# Shaping a minibinder against an avian C-type lectin domain

The target is a C-type lectin domain-containing protein from birds, and the sequence used may be just one domain of it.

Target sequence: MTHLFLFLLFGALALSGSEDSSARQICRSRCQKGWISYKDHCYMLIQERMTWLEAEKTCSAKSAGGHLTSITSAEQNEFLRKLSQGQQNTQFWTGGTYLKGSSLKWSDGSLITFVQRPLSSIFHAVGGLINSLLNIKLCLMVNIGGGAQWDSSPCGQKLPFICTYKPSLVQLSLNH

The binding site spans a helix, the loop that follows it and a neighbouring strand. A 64-residue minibinder meets this surface with two helices joined by a loop.

Starting binder: GLTPEELRELKIEELREVIRKQVAYIEKLRAEPPEKAEENQKIIDIYEDYIEEYMKAIKRLESQ

Here is the predicted structure of the unmutated complex.
């Protein structure tokens, strides 16, 4: 009778009212302390100079899913220039690697959707570098001067670098 | 060689120069058009944190 009707109405109202807005408002993208949010990623500049491989390992250790940053748009390239421009260093590692006979690859798995200048200009071997070694691995860096121009260097050179990660809903909940 | 006090004073001057350059960079970002202000403020905030740590390092050196 009336008790059964009240149970059905209460149950339906409780379910529809309790789950919609609160969960969605709590699950917004925020970065860990010390990281800068840009669009749907978090970024940190590391001033300590490391080889490309040491830098990539450091980014992975600092955050779950961490990598050296990819650059997939001109707008992102400009943001990274501004992030680093106030430092004494004029160069930083990205996640980009190149092996002759292969394409440019991002360590975070991003597709190549943007190049700041022709790859032949970035990975041009001048003099004996290609002629002296069969499988030279070059790593992509950014020169801060000249509008954040992309360039390459042997991966064993020590440079500052920029780490990135994409925050998850679970990670954001635990950081509260 | 330099005395420990002379090395301390050189380090303090180095840190002061870094701070001056970073303050100038913050001012450059603040002078950009207002449509860039939100993005630039995130970068300014990080640089203010760097400057605060350098100022703490100077205070530590001065107390020795």
């Amino acid at each position: 009778m009336t008790h059964l009707f009240l149970f059905l109405l209460f149950g339906a109202l409780a379910l529809s009212g309790s789950e919609d807005s609160s969960a969605r408002q709590i699950c917004r993208s925020r970065c860990q302390k010390g990281w800068i949010s840009y669009k749907d990623h978090c970024y940190m500049l590391i001033q300590e100079r490391m080889t490309w491989l040491e830098a990539e390992k450091t980014c992975s250790a600092k955050s779950a899913g961490g990598h050296l940053t990819s650059i997939t748009s001109a707008e992102q390239n400009e943001f990274l220039r501004k992030l680093s421009q106030g430092q004494q260093n004029t160069q930083f590692w990205t996640g980009g690697t190149y092996l002759k006979g292969s394409s440019l690859k991002w360590s975070d798995g991003s597709l190549i959707t943007f190049v700041q200048r022709p790859l032949s200009s970035i990975f041009h071997a001048v003099g004996g570098l290609i002629n002296s070694l069969l499988n030279i691995k070059l790593c992509l860096m950014v020169n801060i001067g000249g509008g954040a121009q992309w360039d390459s260097s042997p991966c064993g050179q020590k440079l500052p670098f920029i780490c990135t990660y994409k925050p998850s809903l679970v990670q954001l909940s635990l950081n509260h | 060689g330099l005395t420990p006090e002379e090395l301390r004073e050189l380090k303090i001057e180095e840190l002061r120069e870094v701070i001056r350059k970073q303050v100038a960079y913050i001012e450059k970002l603040r002078a950009e058009p207002p449509e860039k202000a939100e993005e630039n403020q995130k970068i300014i905030d990080i640089y203010e944190d760097y400057i605060e740590e350098y100022m703490k390092a100077i205070k530590r050196l001065e107390s020795q």

At the outset, binder Tyr25 and Tyr47 hydrogen-bond to the target backbone between Lys82 and Gln87. Binder Glu32 and Asn40 make polar contacts with target Lys82, while binder Lys42 and Ile46 rest on target Ile36.

All structures and binding effects described here are computed, and none has been measured. Each candidate is built from, and compared with, the best design so far, called the reference.

## Around target Gln88 and Ile36

Binder Val18, in the first helix, lies against target Gln88. What does Val18Ser do?

Prediction: The modelled interface improves, and this candidate becomes the reference. Ser18 hydrogen-bonds to Gln88, and binder Lys21 settles against target Gly86, Gln87 and Gln88, although binder Tyr47 loses a hydrogen bond to Gln87. A small polar side chain probably suits this glutamine-rich loop better than a branched hydrocarbon.

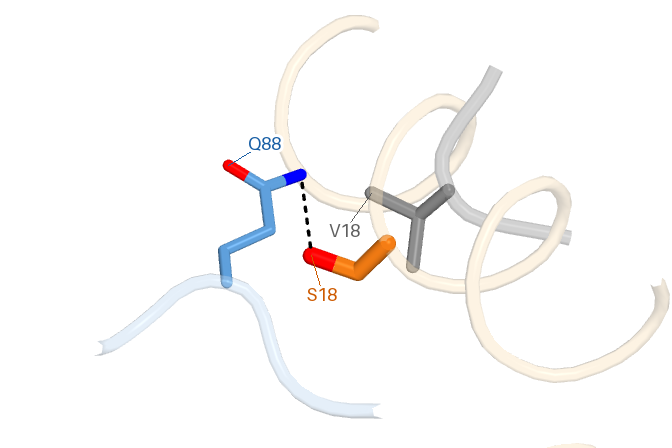
Val18Ser beside target Gln88, with the old side chain in gray, the new one in orange and target residues in blue. In every panel, a dashed line is a polar contact in that particular model; a bond that most other predictions lack is treated as absent in the text.

In the binder's second helix, Lys42 touches target Ile36 and Tyr50 touches target Gln87. How does Lys42Gln/Tyr50Leu fare?

Prediction: Predicted binding is weaker, so the reference stays. Gln42 keeps the Ile36 contact and hydrogen-bonds to the backbone of target Ser37, while Leu50 meets target Gln47. Binder Glu39 gains a salt bridge to target Lys82, but binder Gln22 loses its hydrogen bond to Gln87. The losses at Gln87 may outweigh the gains, though neither mutation can be blamed separately.

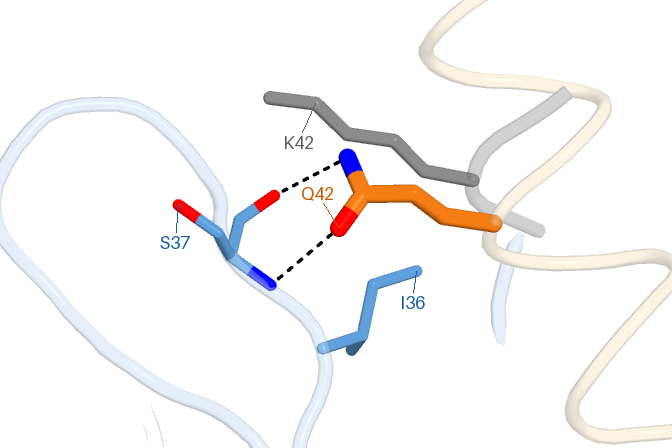
Lys42Gln with target Ile36 and Ser37.

Binder Ser18 hydrogen-bonds to target Gln88. What happens with another polar side chain, in Ser18Asn?

Prediction: This is a poorer predicted binder, and serine remains. Asn18 still hydrogen-bonds to Gln88 and also leans on it. Some contacts appear elsewhere, but binder Lys21 leaves the target loop. Since Lys21 lies there with serine and with neither valine nor asparagine, small size may matter alongside hydrogen bonding.

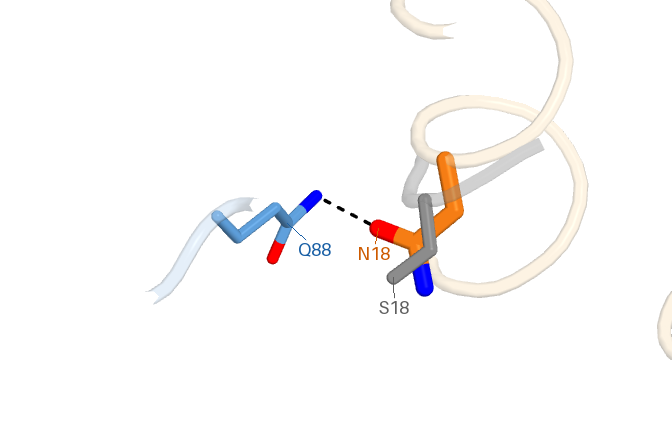
Ser18Asn next to target Gln88.

## The target helix and its flanks

Binder Tyr25 hydrogen-bonds to the backbone of target Lys82 and covers Gln85 and Gly86. Binder Tyr47 bonds to the backbone of target Leu83 and Gly86, resting on both and on Gln87. What follows from Tyr25Asn/Tyr47Thr?

Prediction: The modelled interface deteriorates sharply, and the pair is dropped. The binder can no longer be placed reliably. These shorter side chains probably cannot reach the target backbone, though their individual effects are not separated here.

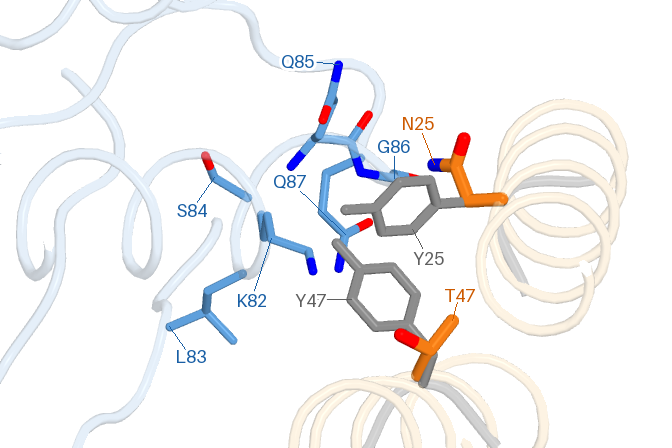
Tyr25Asn/Tyr47Thr laid onto the earlier design's pose, with target Lys82 through Gln87.

Binder Ile43, in the second helix, touches both target Ile36 and Lys82. What is the effect of Ile43Thr?

Prediction: The mutation is predicted to weaken binding greatly, and isoleucine stays. No dependable bound arrangement emerges. Threonine is branched like isoleucine but smaller and more polar, so it likely makes a poor bridge between Ile36 and the hydrocarbon stem of Lys82.

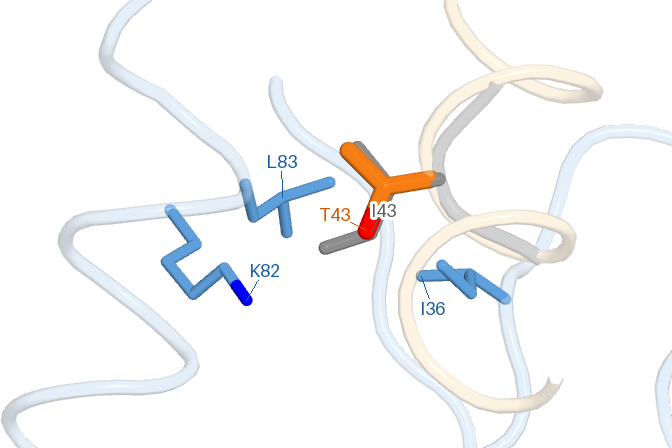
Ile43Thr superimposed on the earlier pose, near target Ile36, Lys82 and Leu83.

Binder Tyr47 offers a ring and a hydroxyl to target Leu83, Gly86 and Gln87. Where does Tyr47Ser leave the design?

Prediction: It is much less likely to bind, by the model, and is set aside. Its position on the target becomes uncertain. Serine also has a hydroxyl, but presumably holds it too close to the binder helix and offers little surface for packing.

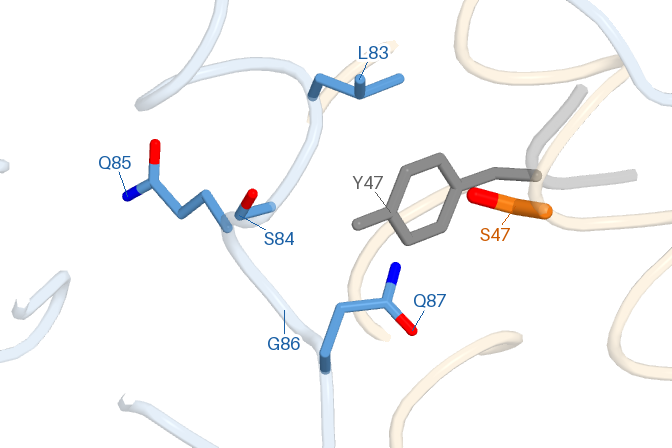
Tyr47Ser with target Leu83 through Gln87.

Consider again binder Lys42, on target Ile36, and binder Tyr50, on target Gln87. What about Lys42Glu/Tyr50Leu?

Prediction: Predicted binding is far weaker, with no reliable placement, and the reference holds. The earlier candidate carrying Tyr50Leu declined less, and the two differ only at position 42. Negative charge there therefore seems less welcome than a neutral amide, though the contacts do not show why.

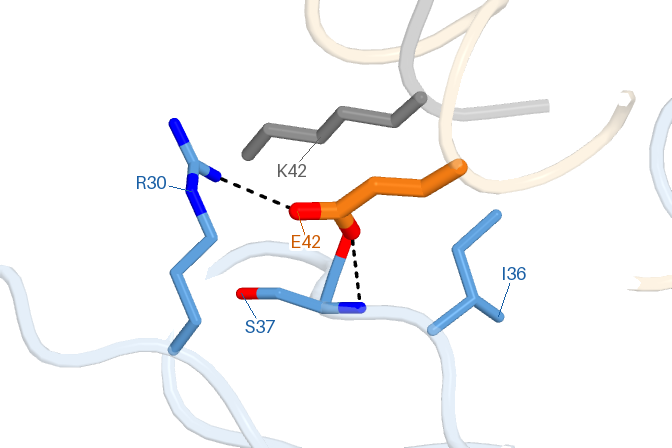
Lys42Glu with target Arg30, Ile36 and Ser37.

From the first helix, binder Tyr25 reaches the backbone of target Lys82 and lies over Gln85 and Gly86. How does Tyr25Glu compare?

Prediction: It is a much poorer predicted binder and is not kept. The model finds no convincing way to dock it. An acid near a lysine may look attractive, but glutamate lacks the ring's flat surface and cannot donate a hydrogen bond to a backbone carbonyl, which may explain the loss.

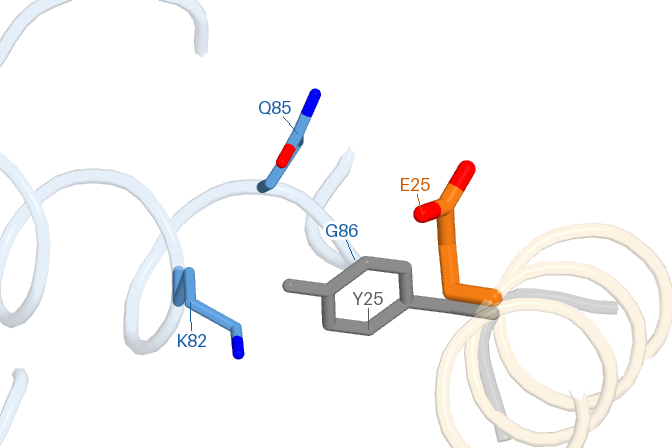
Tyr25Glu laid onto the earlier pose, beside target Lys82, Gln85 and Gly86.

Binder Tyr25 and Tyr47 both touch target Gly86 and bond to the backbone nearby. What comes of Tyr25Glu/Tyr47Phe?

Prediction: The pair is predicted to weaken binding severely and is discarded, again without a trustworthy pose. Because Tyr25Glu alone does likewise, this says little about phenylalanine at position 47.

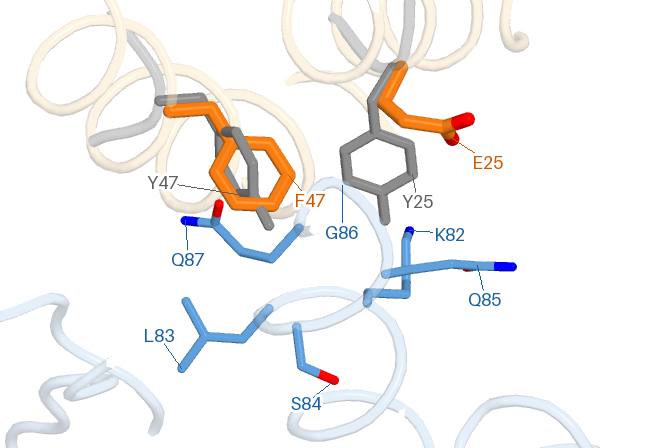
Tyr25Glu/Tyr47Phe superimposed on the earlier pose, with target Lys82 through Gln87.

## The edges of the site

Binder Lys21, in the first helix, stretches along target Gly86, Gln87 and Gln88. Does Lys21Leu shift the balance?

Prediction: Predicted binding is about the same, and the reference keeps lysine. Leu21 rests only on Gln88. Neither the positive charge nor the wider reach appears essential, which cautions against explaining the results at position 18 through Lys21 alone.

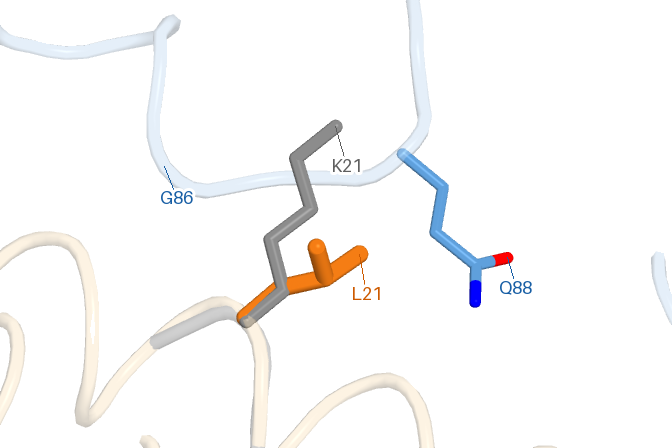
Lys21Leu near target Gly86 and Gln88, with the old binder laid onto the new pose.

While binder Lys21 lies along that loop, Glu39 in the second helix only grazes target Tyr38, Phe79 and Lys82. What does Lys21Asn/Glu39Asp bring?

Prediction: The modelled interface deteriorates, and neither mutation is adopted. Asn21 merely brushes target Gly86 and Gln88, and Asp39 has no lasting contact. Asparagine may lack the hydrocarbon surface that lysine and leucine share, but Glu39Asp could also contribute.

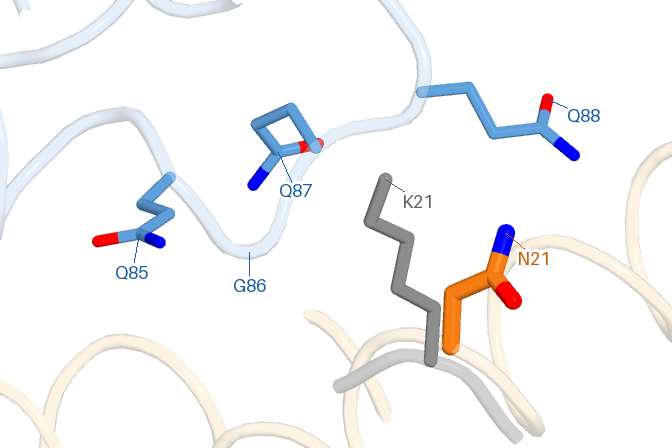
Lys21Asn alongside target Gln85 through Gln88.

Further along the second helix, binder Asp49 has no regular partner on the target, and Tyr54 just skims target Gln47 and Gln87. How does Asp49Phe/Tyr54Asn fare?

Prediction: Predicted binding is stronger, and both mutations join Ser18 in the new reference. Phe49 lies against target Lys33 and Gly34, while Asn54 makes no stable contact. Binder Ile43 loses its packing on target Ile36, as does binder Tyr50 on target Gln87. An aromatic ring plausibly suits a lysine stem and the backbone exposed at a glycine, but neither mutation is tested alone.

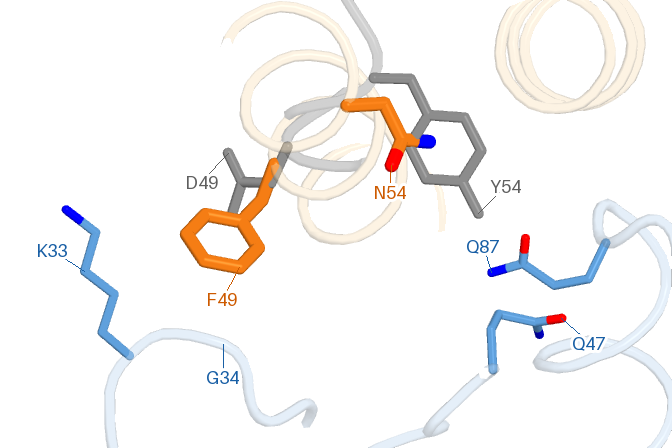
Asp49Phe/Tyr54Asn with target Lys33, Gly34, Gln47 and Gln87.

## Along the glutamine-rich loop

Binder Gln22, in the first helix, hydrogen-bonds to target Gln87, and Tyr25 still meets target Lys82, Gln85 and Gly86. What does Gln22Ala/Tyr25Glu do to this reference?

Prediction: The candidate is far less likely to bind, by the model, and is dropped. No well-defined complex forms. Alanine cannot make the side-chain hydrogen bond, but Tyr25Glu could account for the whole decline, leaving the value of Gln22 unresolved.

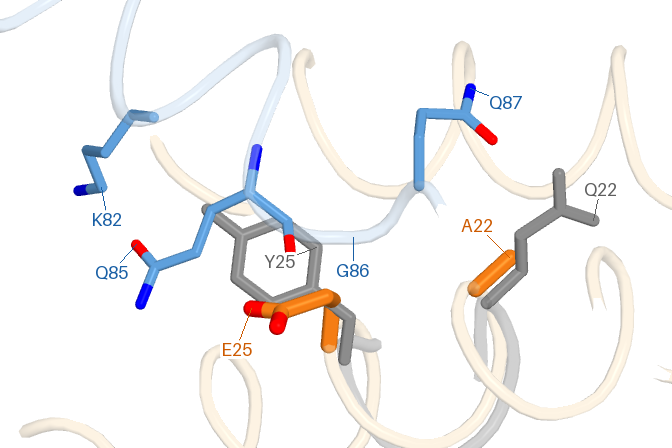
Gln22Ala/Tyr25Glu laid onto the earlier pose, with target Lys82, Gln85, Gly86 and Gln87.

Binder Glu39 now has no persistent target contact, while binder Tyr47 bonds to the backbone of target Leu83 and Gly86. What is the result of Glu39Asp/Tyr47Phe?

Prediction: The modelled interface deteriorates greatly, and the reference stands. Phe47 still touches target Gly86 and Gln87, but the backbone hydrogen bonds are gone. Binder Glu17 and Lys21 lose loop contacts, binder Lys36 approaches the like-charged target Lys82, and Asp39 scarcely reaches target Tyr38. The missing hydroxyl is the likeliest cause, although Glu39Asp is never isolated and appears in another unfavourable pair.

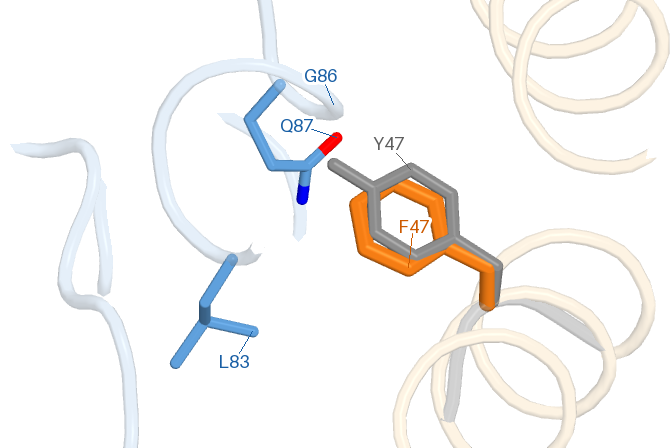
Tyr47Phe with target Leu83, Gly86 and Gln87, the old binder laid onto the new pose.

Binder Glu17, in the first helix, rests against target Gln88. What difference does Glu17Leu make?

Prediction: The modelled interface is essentially as good as before, and glutamate is retained. Leu17 also rests on Gln88, suggesting that this contact depends on side-chain surface more than on charge.

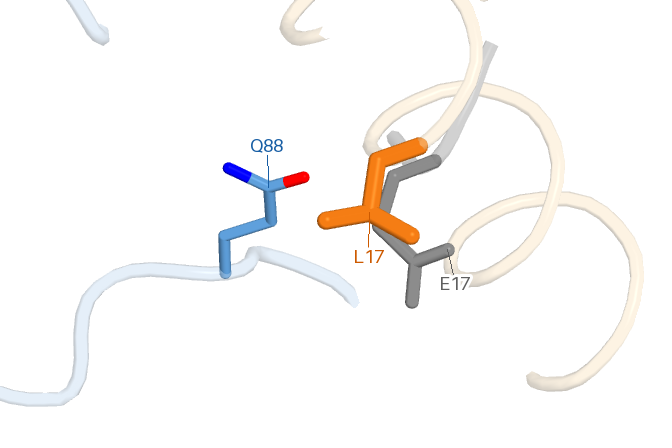
Glu17Leu beside target Gln88.

Binder Tyr47 lies across target Leu83, Gly86 and Gln87, bonded to the backbone. How does Tyr47Thr behave on its own?

Prediction: It yields a far poorer predicted binder and is not carried forward. Thr47 keeps no consistent contact with the target, and binder Lys21 comes away from Gly86 and Gln87. Together with the serine and phenylalanine candidates, this suggests that the position needs both the ring's reach and the hydroxyl at its tip.

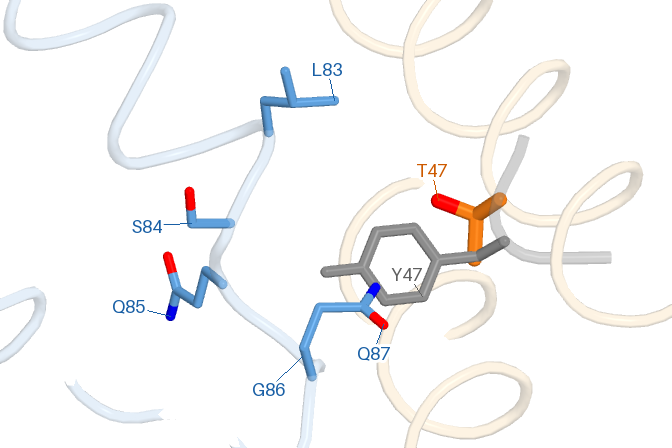
Tyr47Thr with target Leu83 through Gln87.

Binder Tyr50 now makes only glancing contact with target Leu45, Leu83 and Gln87. What happens with Tyr50His?

Prediction: The mutation is predicted to weaken binding, so tyrosine stays. His50 hydrogen-bonds to the backbone of Leu45 and touches target Gln47, which also gains hydrogen bonds from binder Gln22 and Asn54. Binder Lys21 loses contact with target Gly86. These changes do not readily explain the decline, although new polar contacts may fail to repay the cost of displacing water.

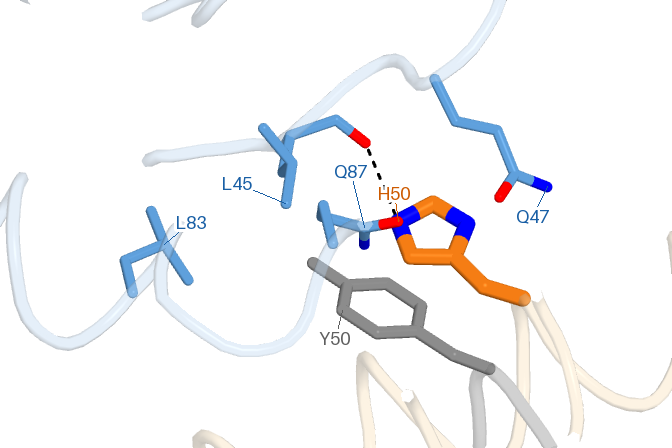
Tyr50His among target Leu45, Gln47, Leu83 and Gln87.

## The whole interface

The best design carries Val18Ser/Asp49Phe/Tyr54Asn. It is a far better predicted binder than the starting design, and its interface is modelled with confidence.

Final binder: GLTPEELRELKIEELRESIRKQVAYIEKLRAEPPEKAEENQKIIDIYEFYIEENMKAIKRLESQ

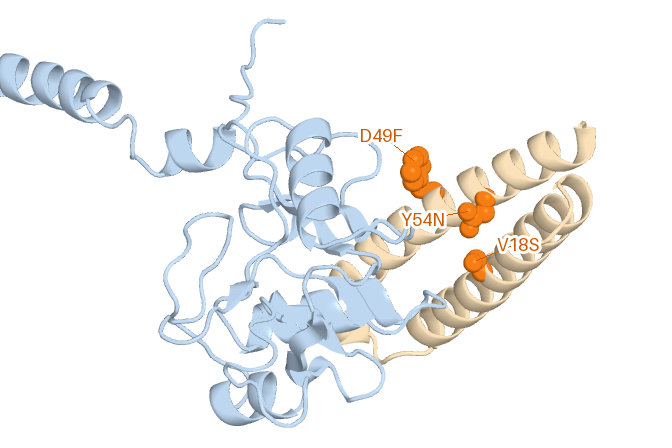
The final complex, with the target in pale blue, the binder in pale orange and the side chains changed by Val18Ser/Asp49Phe/Tyr54Asn as orange spheres.

What, then, does this target want? The predictions favour tyrosines at binder positions 25 and 47, covering target Gly86 and hydrogen-bonding to the backbone where the target helix ends. They also favour hydrophobic Ile43 against target Lys82. Binder Glu32, Asn40 and Ile46 add supporting contacts, but their importance is untested.

At the edges, the predictions favour a small hydrogen-bonding serine at binder position 18, facing target Gln88, and the Phe49/Asn54 pair, which lays a ring on target Lys33 and Gly34. Binder positions 17 and 21 each accept leucine with little predicted change.

The model argues against shorter polar residues at binder positions 25, 43 and 47, an acid at 42, histidine at 50 and, less certainly, removing the hydroxyl of Tyr47. Extra hydrogen bonds alone do not guarantee stronger predicted binding: the favoured designs keep the central tyrosines and isoleucine and refine the fit around them.